Side-chain swaps in a nanobody against a putative phosphotransferase IIB component

The target is the putative cellobiose-specific phosphotransferase enzyme IIB component from the Terrabacteria group.

Target sequence: MKKITLLCAAGMSTSMLVKAMQKAAADENFECEIAAFPTSEAKEKAAGSDVILLGPQVRFQKGKIAELLPGIPVEAIDMRMYGRMDGAGVLKFAREKMNA

Starting nanobody, numbered sequentially along its chain: QVKLEESGGGLVQAGRSLRLSCAASEHNDRIFLLGWFRQAPGKERESVAVILVRIGITSYADSVKGRFTISRDNAKKTLYLQMNSLKPEDTAVYYCAAMYDDEDDDDSWGQGTQVTVSS

Folding the sequences together gives this model.
């Protein structure tokens, strides 16, 4: 079971993108957990993730998140995919980064 | 990268308002995000209000929703933050930033403007 964690700013929720990613995962028969949390909860909630994805509003924190959770790939979500709620595109990106 | 210069900070009593301005040196079509960020002493920098300029989405931190409004004037190349009903916990250095489509382009940050809210 793969774990994909999205990190966002408090109040700048990515819940619709998470739902779109979950639908894409189901359509592909890919078993994973996909959830979003504020960056303030990163150490607790993103622990044990196979990949961490950052919303565009918190991209500037990439280095800090990588230090908090060493060994887990931390990548920024493409802003155009984010804006279009492209769940399949973001899921594909996440799967590629898990295997890198 | 554009150069960004903040202004409008200062000392203000709780419940009052301030308007921050951020002047950009040039228009840049590669900018995907314009926003205001803040850093209080001993705390990490946090997102306050952002515009995803290509798709027109505006987002606010929960702590400022209903009190702060981000806006911009493209003709003047200026980003604004209207801060109403200020609270002591809003005390911070406020930065404007521009972020680009290409991750190899470093983010542009202003030097910051101090906002201090006294009780």
């Amino acid at each position: 079971m793969k774990k994909i964690t999205l990190l966002c700013a408090a109040g700048m929720s990515t819940s619709m993108l998470v739902k779109a990613m979950q639908k894409a995962a189901a359509d592909e028969n890919f078993e994973c957990e996909i959830a979003a949390f504020p960056t303030s909860e990163a150490k607790e909630k993103a622990a044990g993730s196979d990949v961490i994805l950052l919303g565009p509003q918190v991209r500037f924190q990439k280095g800090k998140i990588a230090e908090l959770l060493p060994g887990i790939p931390v990548e920024a979500i493409d802003m155009r995919m984010y804006g279009r709620m492209d769940g399949a595109g973001v899921l594909k990106f996440a799967r590629e980064k898990m295997n890198a | 990268q554009v150069k960004l210069e903040e202004s409008g900070g200062g000392l203000v009593q709780a419940g009052r308002s301030l308007r921050l301005s951020c002047a950009a040196s040039e228009h840049n079509d590669r900018i995907f995000l314009l926003g205001w960020f803040r850093q209080a002493p001993g705390k990490e920098r946090e997102s306050v209000a952002v515009i995803l300029v290509r798709i027109g989405i505006t987002s606010y931190a929960d702590s400022v929703k209903g009190r702060f409004t981000i806006s911009r004037d493209n003709a003047k190349k200026t980003l604004y933050l209207q801060m109403n009903s200020l609270k002591p916990e809003d005390t911070a250095v406020y930065y404007c930033a521009a972020m680009y489509d290409d991750e190899d382009d470093d983010d542009s940050w202003g030097q910051g403007t101090q906002v201090t809210v006294s009780s």

All structures here are computer models, and every effect on binding is predicted from them rather than measured.

Q: Round 1 tries Phe32Gly/Asp101Glu/Glu103Pro on the starting binder. In CDR1, Phe32 rests against target Met79. In CDR3, Asp101 has no consistent contact, and Glu103 grazes target Arg59, Lys62 and Ala76. What happens?

A: The modelled interaction gets much stronger, and this design becomes the reference, the best so far and the base for further swaps. Glu101 forms a salt bridge with target Arg80, plausibly thanks to its longer reach. Gly32 and Pro103 only skim the target, but binder Leu33 now packs against target Met79, while binder Ser59 loses a hydrogen bond to target Gln57. No swap can take the credit alone.

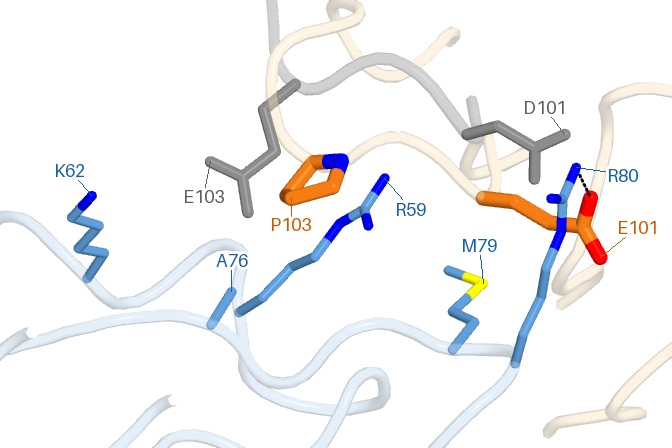
Asp101Glu/Glu103Pro with target Arg59, Lys62, Ala76, Met79 and Arg80; old side chains are gray, new ones orange and target residues blue. Only one of the repeated predictions is pictured each time, with dashes for its possible hydrogen bonds; a bond that most other predictions lack is treated as absent in the text.

Q: Binder Leu52, in CDR2, leans on target Tyr82. In CDR3, the backbone of Tyr100 hydrogen-bonds to target Arg59, and Asp105 has no regular partner. How does Leu52Val/Tyr100Trp/Asp105Gly fare in round 2?

A: It brings a large predicted loss. Val52 and Trp100 keep the old contacts, Gly105 brushes Arg59, and binder Pro103 gains contact with target Asp78. These contacts do not explain the drop.

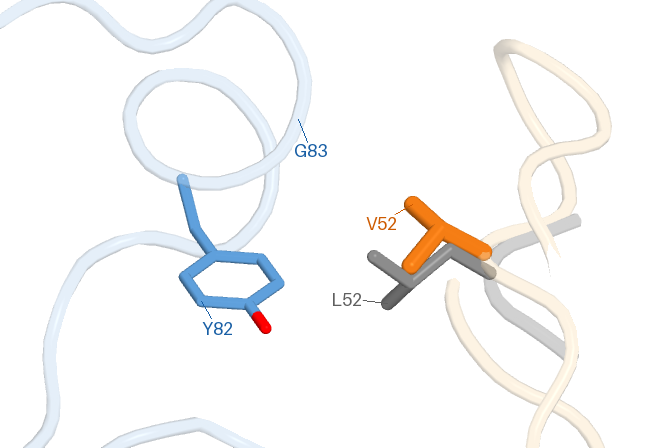
Leu52Val beside target Tyr82 and Gly83.

Q: Round 3 makes Val50Leu/Tyr100Glu. Binder Val50, in CDR2, sits against target Gln57, and Tyr100 has its backbone bond to target Arg59. Which way does the prediction move?

A: The modelled interface deteriorates. Both contacts survive, but binder Asp62, in the framework, loses its backbone-to-backbone hydrogen bond with target Ala10. The bulkier leucine may nudge the binder away from that loop, though Glu100 could also contribute.

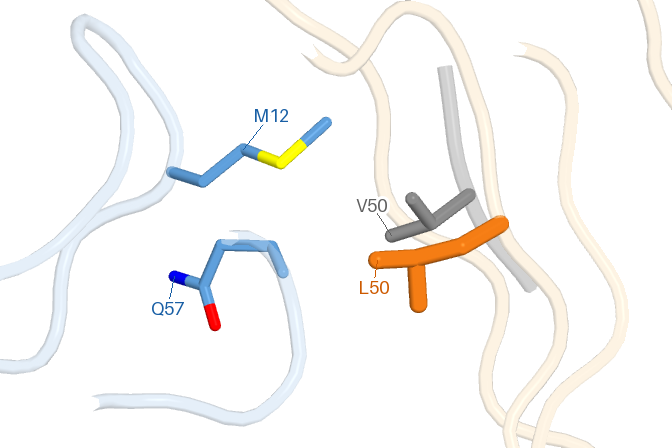
Val50Leu with target Met12 and Gln57.

Q: Binder Gly32 lies at the fringe of target Met79, and Glu101 pairs with target Arg80. What does Gly32Leu/Glu101Asn do in round 4?

A: The variant ranks far lower, and the model cannot place it reliably on the target. Asparagine lacks the charge for a salt bridge, and leucine might crowd the Met79 area, but without a trustworthy structure both explanations are guesses.

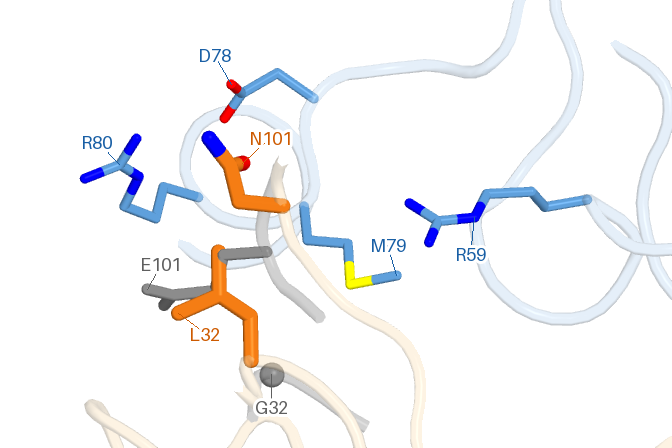
Gly32Leu/Glu101Asn with target Arg59, Asp78, Met79 and Arg80.

Q: Round 5 alters the binder's CDR3 with Glu101Tyr/Asp105Ile/Asp107Ser. Glu101 and Asp107 form salt bridges with target Arg80 and Arg59, respectively, while Asp105 has no settled contact. What is the result?

A: Predicted binding is about the same, and the reference stays. The salt bridges are gone: Tyr101 packs against Met79 and Arg80 of the target, Ser107 hardly reaches Arg59, and Ile105 finds no partner. The ring's packing may offset the lost charge pairing, so neither bridge seems indispensable in this combination.

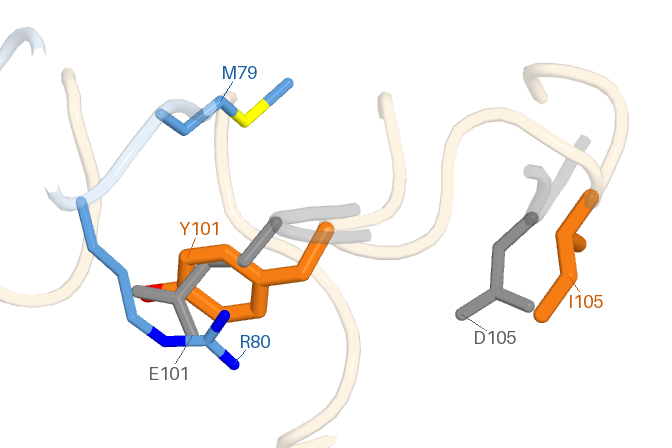
Glu101Tyr/Asp105Ile with target Met79 and Arg80.

Q: Binder Leu33, in CDR1, nestles against target Pro56 and Met79, and Asp107 pairs with target Arg59. How does round 6, Leu33Phe/Asp107Ser, compare with the reference?

A: It is a far poorer predicted binder, with no dependable docked arrangement. Since Ser107 was tolerated in round 5, suspicion falls on the rigid phenylalanine ring, which may fit badly where leucine sat. The different accompanying swaps leave that uncertain.

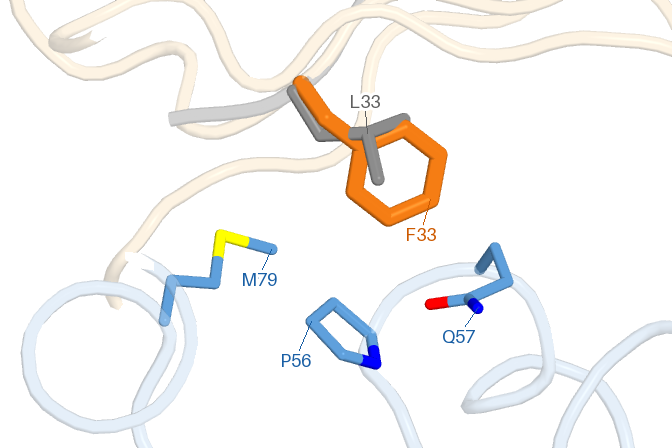
Leu33Phe with target Pro56, Gln57 and Met79.

Q: Round 7 tries Asn28Asp/Asp105Val, in the binder's CDR1 and CDR3. Neither original residue touches the target consistently. What do you expect?

A: The modelled interface improves, and this becomes the reference. Neither new residue makes a lasting contact, so the contacts offer no explanation. An indirect effect on loop shape or charge distribution is possible.

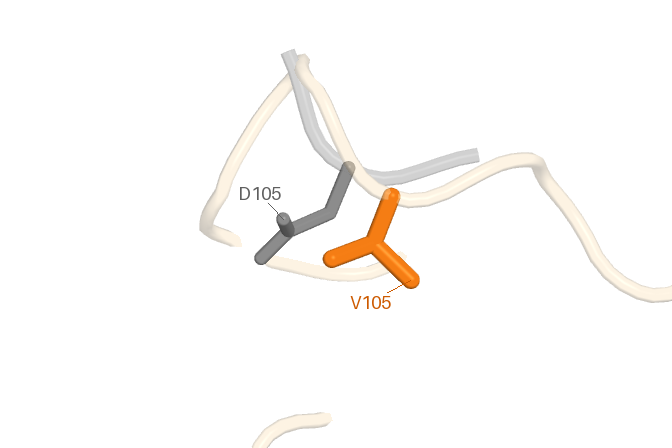
Asp105Val, with no target residue near enough to be drawn.

Q: Binder Ile57, in CDR2, just grazes target Gly83. What follows from Ile57Lys in round 8?

A: A predicted gain follows, and Lys57 is carried forward in the new reference. This swap stands alone and so earns the credit, yet the lysine has no steady target partner. Perhaps a polar side chain suits this peripheral position better than a hydrophobic one with little to pack against.

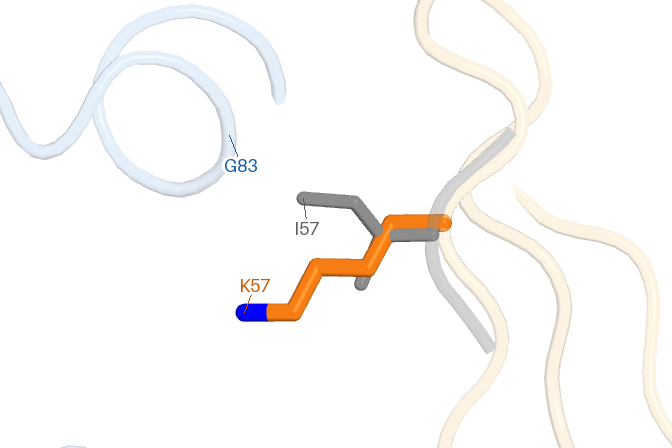
Ile57Lys near target Gly83.

Q: Round 9 tests Arg54Tyr. Binder Arg54, in CDR2, holds its positive charge close to that of target Arg80. How does the prediction respond?

A: The ranking is essentially unchanged, so Arg54 stays. Tyr54 lies against Arg80 and hydrogen-bonds to its backbone, while binder Met99 loses its packing against target Arg59. The changes may cancel, or the like charges may have cost little to begin with.

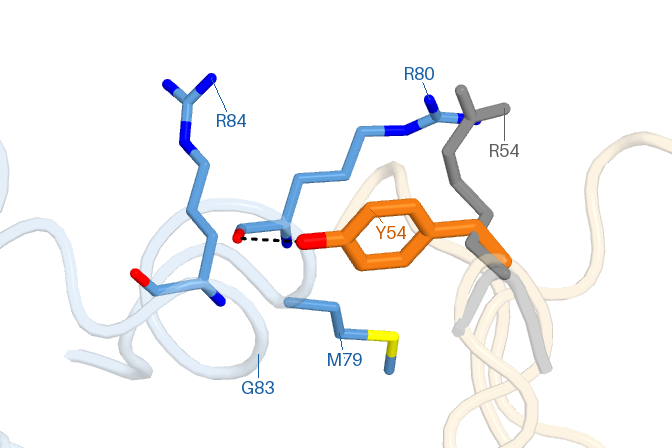
Arg54Tyr with target Met79, Arg80, Gly83 and Arg84.

Q: Binder Leu33 packs against target Pro56 and Met79, and Ile55, in CDR2, covers target Gly83. Where does Leu33Phe/Ile55Asp land in round 10?

A: Far below the reference in the predicted ranking. Phe33 keeps the leucine's partners, but Asp55 leaves Gly83. Binder Leu52 also parts from target Tyr82, and binder Met99 from target Arg59. The ring may push the surfaces apart, and aspartate is a poor substitute for hydrophobic packing; either could be responsible.

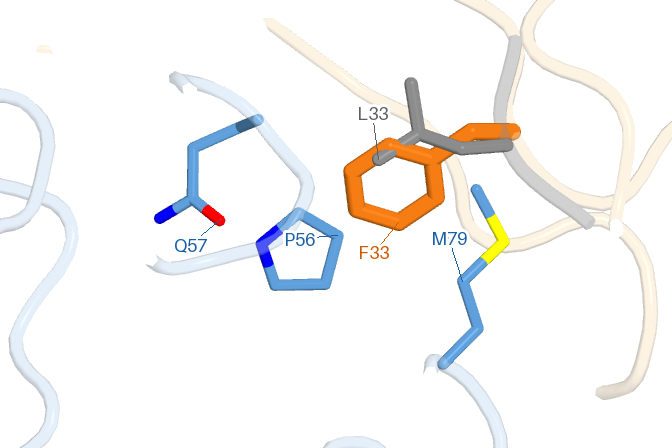
Leu33Phe against target Pro56, Gln57 and Met79.

Q: Round 11 combines Leu33Arg/Leu52Phe/Asp107Gly. On the target, Leu33 contacts Pro56 and Met79, Leu52 contacts Tyr82, and Asp107 pairs with Arg59. What comes of it?

A: The predicted loss is large, and no convincing complex emerges. Arginine brings bulk and charge to a nonpolar patch, a plausible problem, although the other swaps cannot be cleared.

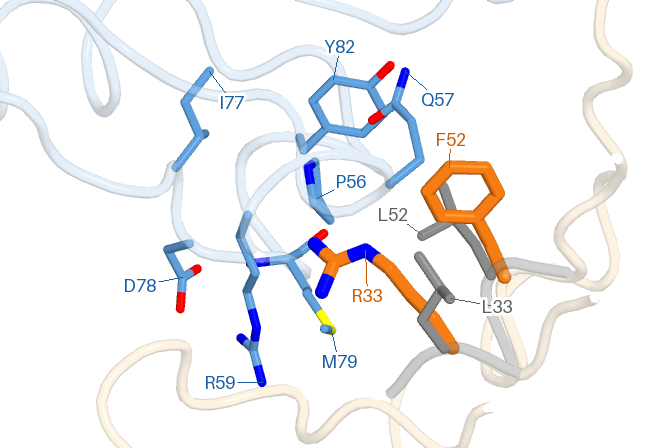
Leu33Arg/Leu52Phe laid onto the reference's pose, with target Pro56, Gln57, Arg59, Met79 and Tyr82.

Q: Binder Leu52 rests on target Tyr82, Glu101 both packs and pairs with target Arg80, and Asp107 pairs with target Arg59. What is the effect of Leu52Phe/Glu101Asp/Asp107Glu in round 12?

A: The modelled interaction gets weaker. Phe52 adds contact with target Pro56, and Glu107 keeps its salt bridge while reaching target Phe60. Asp101, however, seems too short to pair with Arg80. Binder Ser47, Val50 and Asp62 also lose their links to target Gln57, Met12 and Ala10, respectively, suggesting that the binder shifts.

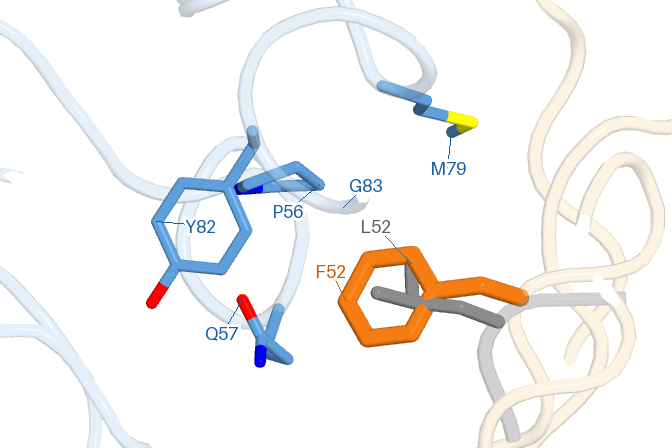
Leu52Phe with target Pro56, Gln57, Met79, Tyr82 and Gly83.

Q: Round 13 makes Arg54Ser, at the binder arginine that sits near target Arg80. How does it rank?

A: It is level with the reference in the prediction and is not adopted. Ser54 scarcely touches Arg80, and binder Met99 again comes off target Arg59. With tyrosine and serine both neutral in effect, the nearby like charges appear to be no great net burden.

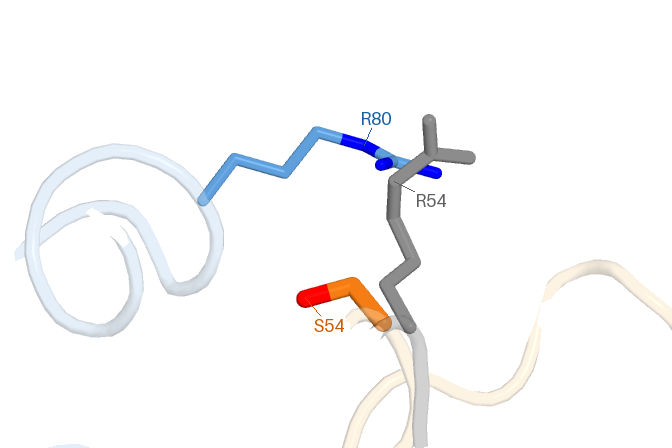
Arg54Ser beside target Arg80.

Q: Binder Pro103 lightly brushes target Arg59, with which Asp107 forms a salt bridge. What happens with Pro103Trp/Asp107Asn in round 14?

A: The modelled interface deteriorates sharply. Trp103 spreads over target Arg59, Lys62 and Ala76, while Asn107 retains a hydrogen bond to Arg59 without the charge pairing. Losing proline's restraint on the loop, losing the charge, or both may outweigh the added contact.

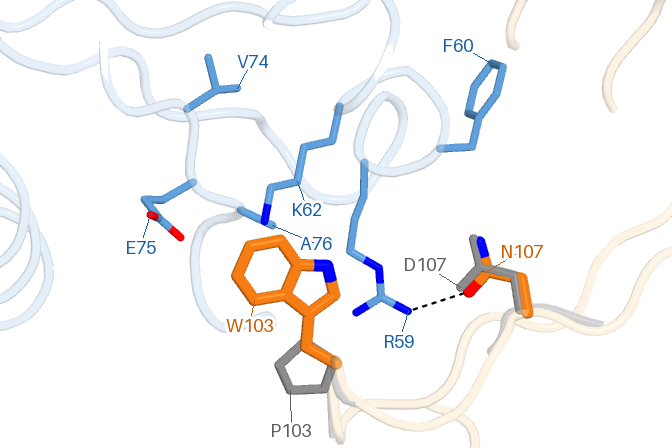
Pro103Trp/Asp107Asn with target Arg59, Phe60, Lys62 and Ala76.

Q: Round 15 tries Gly32Arg/Asp102Glu/Asp107Asn. Binder Gly32 skims target Met79; in CDR3, Asp102 skims target Arg59 and Asp107 pairs with it. What is the verdict?

A: This variant ranks much lower, and its placement is too uncertain to read contacts from. It removes an acid beside Arg59 and adds a positive charge near an arginine-bearing surface, which may be unfavorable. As in round 4, bulk at position 32 is another suspect.

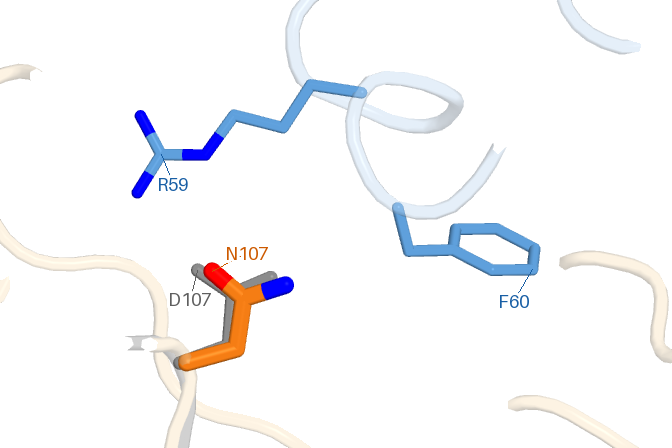
Asp107Asn laid onto the reference's pose, with target Arg59 and Phe60.

Q: Binder Met99, in CDR3, packs against target Arg59 and Phe60. What does Met99Arg do in round 16?

A: By itself it causes a large predicted loss and leaves no reliable binding arrangement. The likely reason is that a positive charge replaces a hydrophobic side chain right beside Arg59, where it would be both repelled and hard to bury.

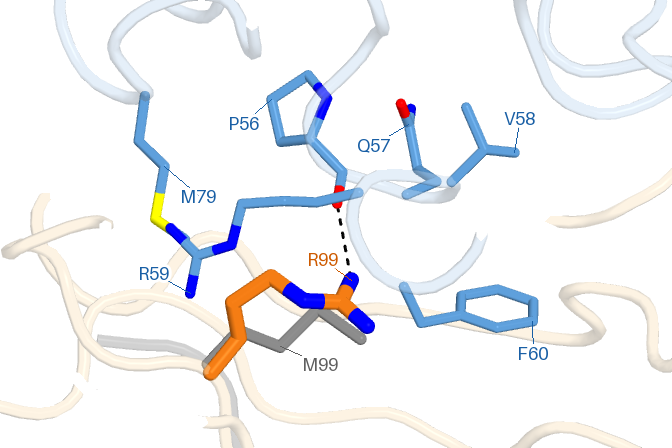
Met99Arg with target Pro56, Gln57, Val58, Arg59, Phe60 and Met79.

Q: Round 17 makes Leu52Glu/Arg54Leu/Asp107Ser. Binder Leu52 meets target Tyr82, Arg54 lies near target Arg80, and Asp107 pairs with target Arg59. How does it turn out?

A: Predicted binding is much weaker. Glu52 still touches Tyr82 and Leu54 packs against target Met79 and Arg80, but Ser107 makes only glancing contact with Arg59. Binder Met99 and Glu101 lose their packing against Arg59 and Arg80, respectively. Since changes at 54 and Ser107 have been tolerated before, a charge against the Tyr82 ring is a reasonable, unproven suspect.

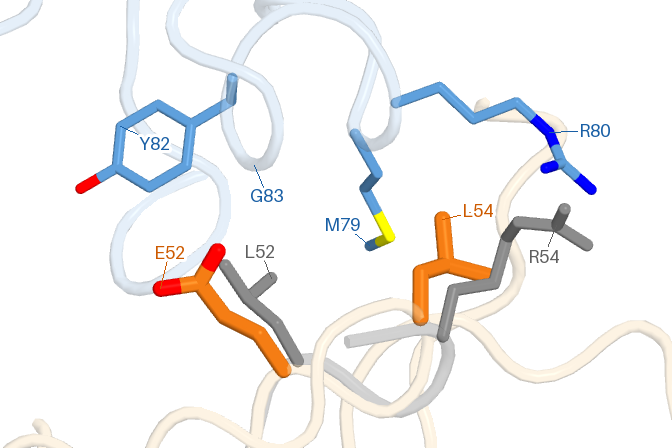
Leu52Glu/Arg54Leu with target Met79, Arg80, Tyr82 and Gly83.

The best design overall is the reference from round 8, carrying Asn28Asp/Phe32Gly/Ile57Lys/Asp101Glu/Glu103Pro/Asp105Val. It ranks far above the start, and its interface is modelled with confidence.

Final sequence: QVKLEESGGGLVQAGRSLRLSCAASEHDDRIGLLGWFRQAPGKERESVAVILVRIGKTSYADSVKGRFTISRDNAKKTLYLQMNSLKPEDTAVYYCAAMYEDPDVDDSWGQGTQVTVSS

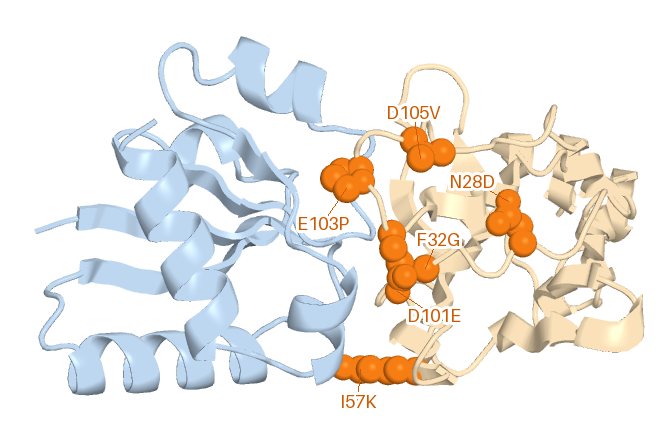
The whole final complex, with the target pale blue, the binder pale orange and side chains that differ from the start as orange spheres.

The predictions favor hydrophobic cover for the target's nonpolar patches. Binder Phe37, Met99 and Trp109, joined by Arg45, pack around target Phe60. Binder Leu33 meets target Pro56 and Met79, while Val50 covers Met12 and Gln57. Binder Leu52 and Ile55 lie on the helical Tyr82 and Gly83 of the target. Medium-sized aliphatic side chains appear to suit 33, 50, 52 and 55: every variant replacing them ranked lower, though always with other swaps present.

Around these patches, the predictions favor acids that reach the target's basic residues: binder Glu101 to Arg80, Asp107 to Arg59 and Glu44 to Lys64. The Arg80 and Arg59 bridges could be given up without a predicted loss only in the variant with Tyr101 and Ile105. The best model also keeps hydrogen bonds from binder Ser47, Asp62 and Lys65 to the target backbone at Gln57, Ala10 and Gly11, and from the binder's Tyr100 backbone to target Arg59.

The clearest thing to avoid is arginine at binder position 99. Less certainly, the predictions discourage bulk at 32, a ring or positive charge at 33, and acids at 52 or 55. They tolerate tyrosine or serine at 54 and prefer lysine to isoleucine at 57, a reminder that a design can rank higher without adding a contact.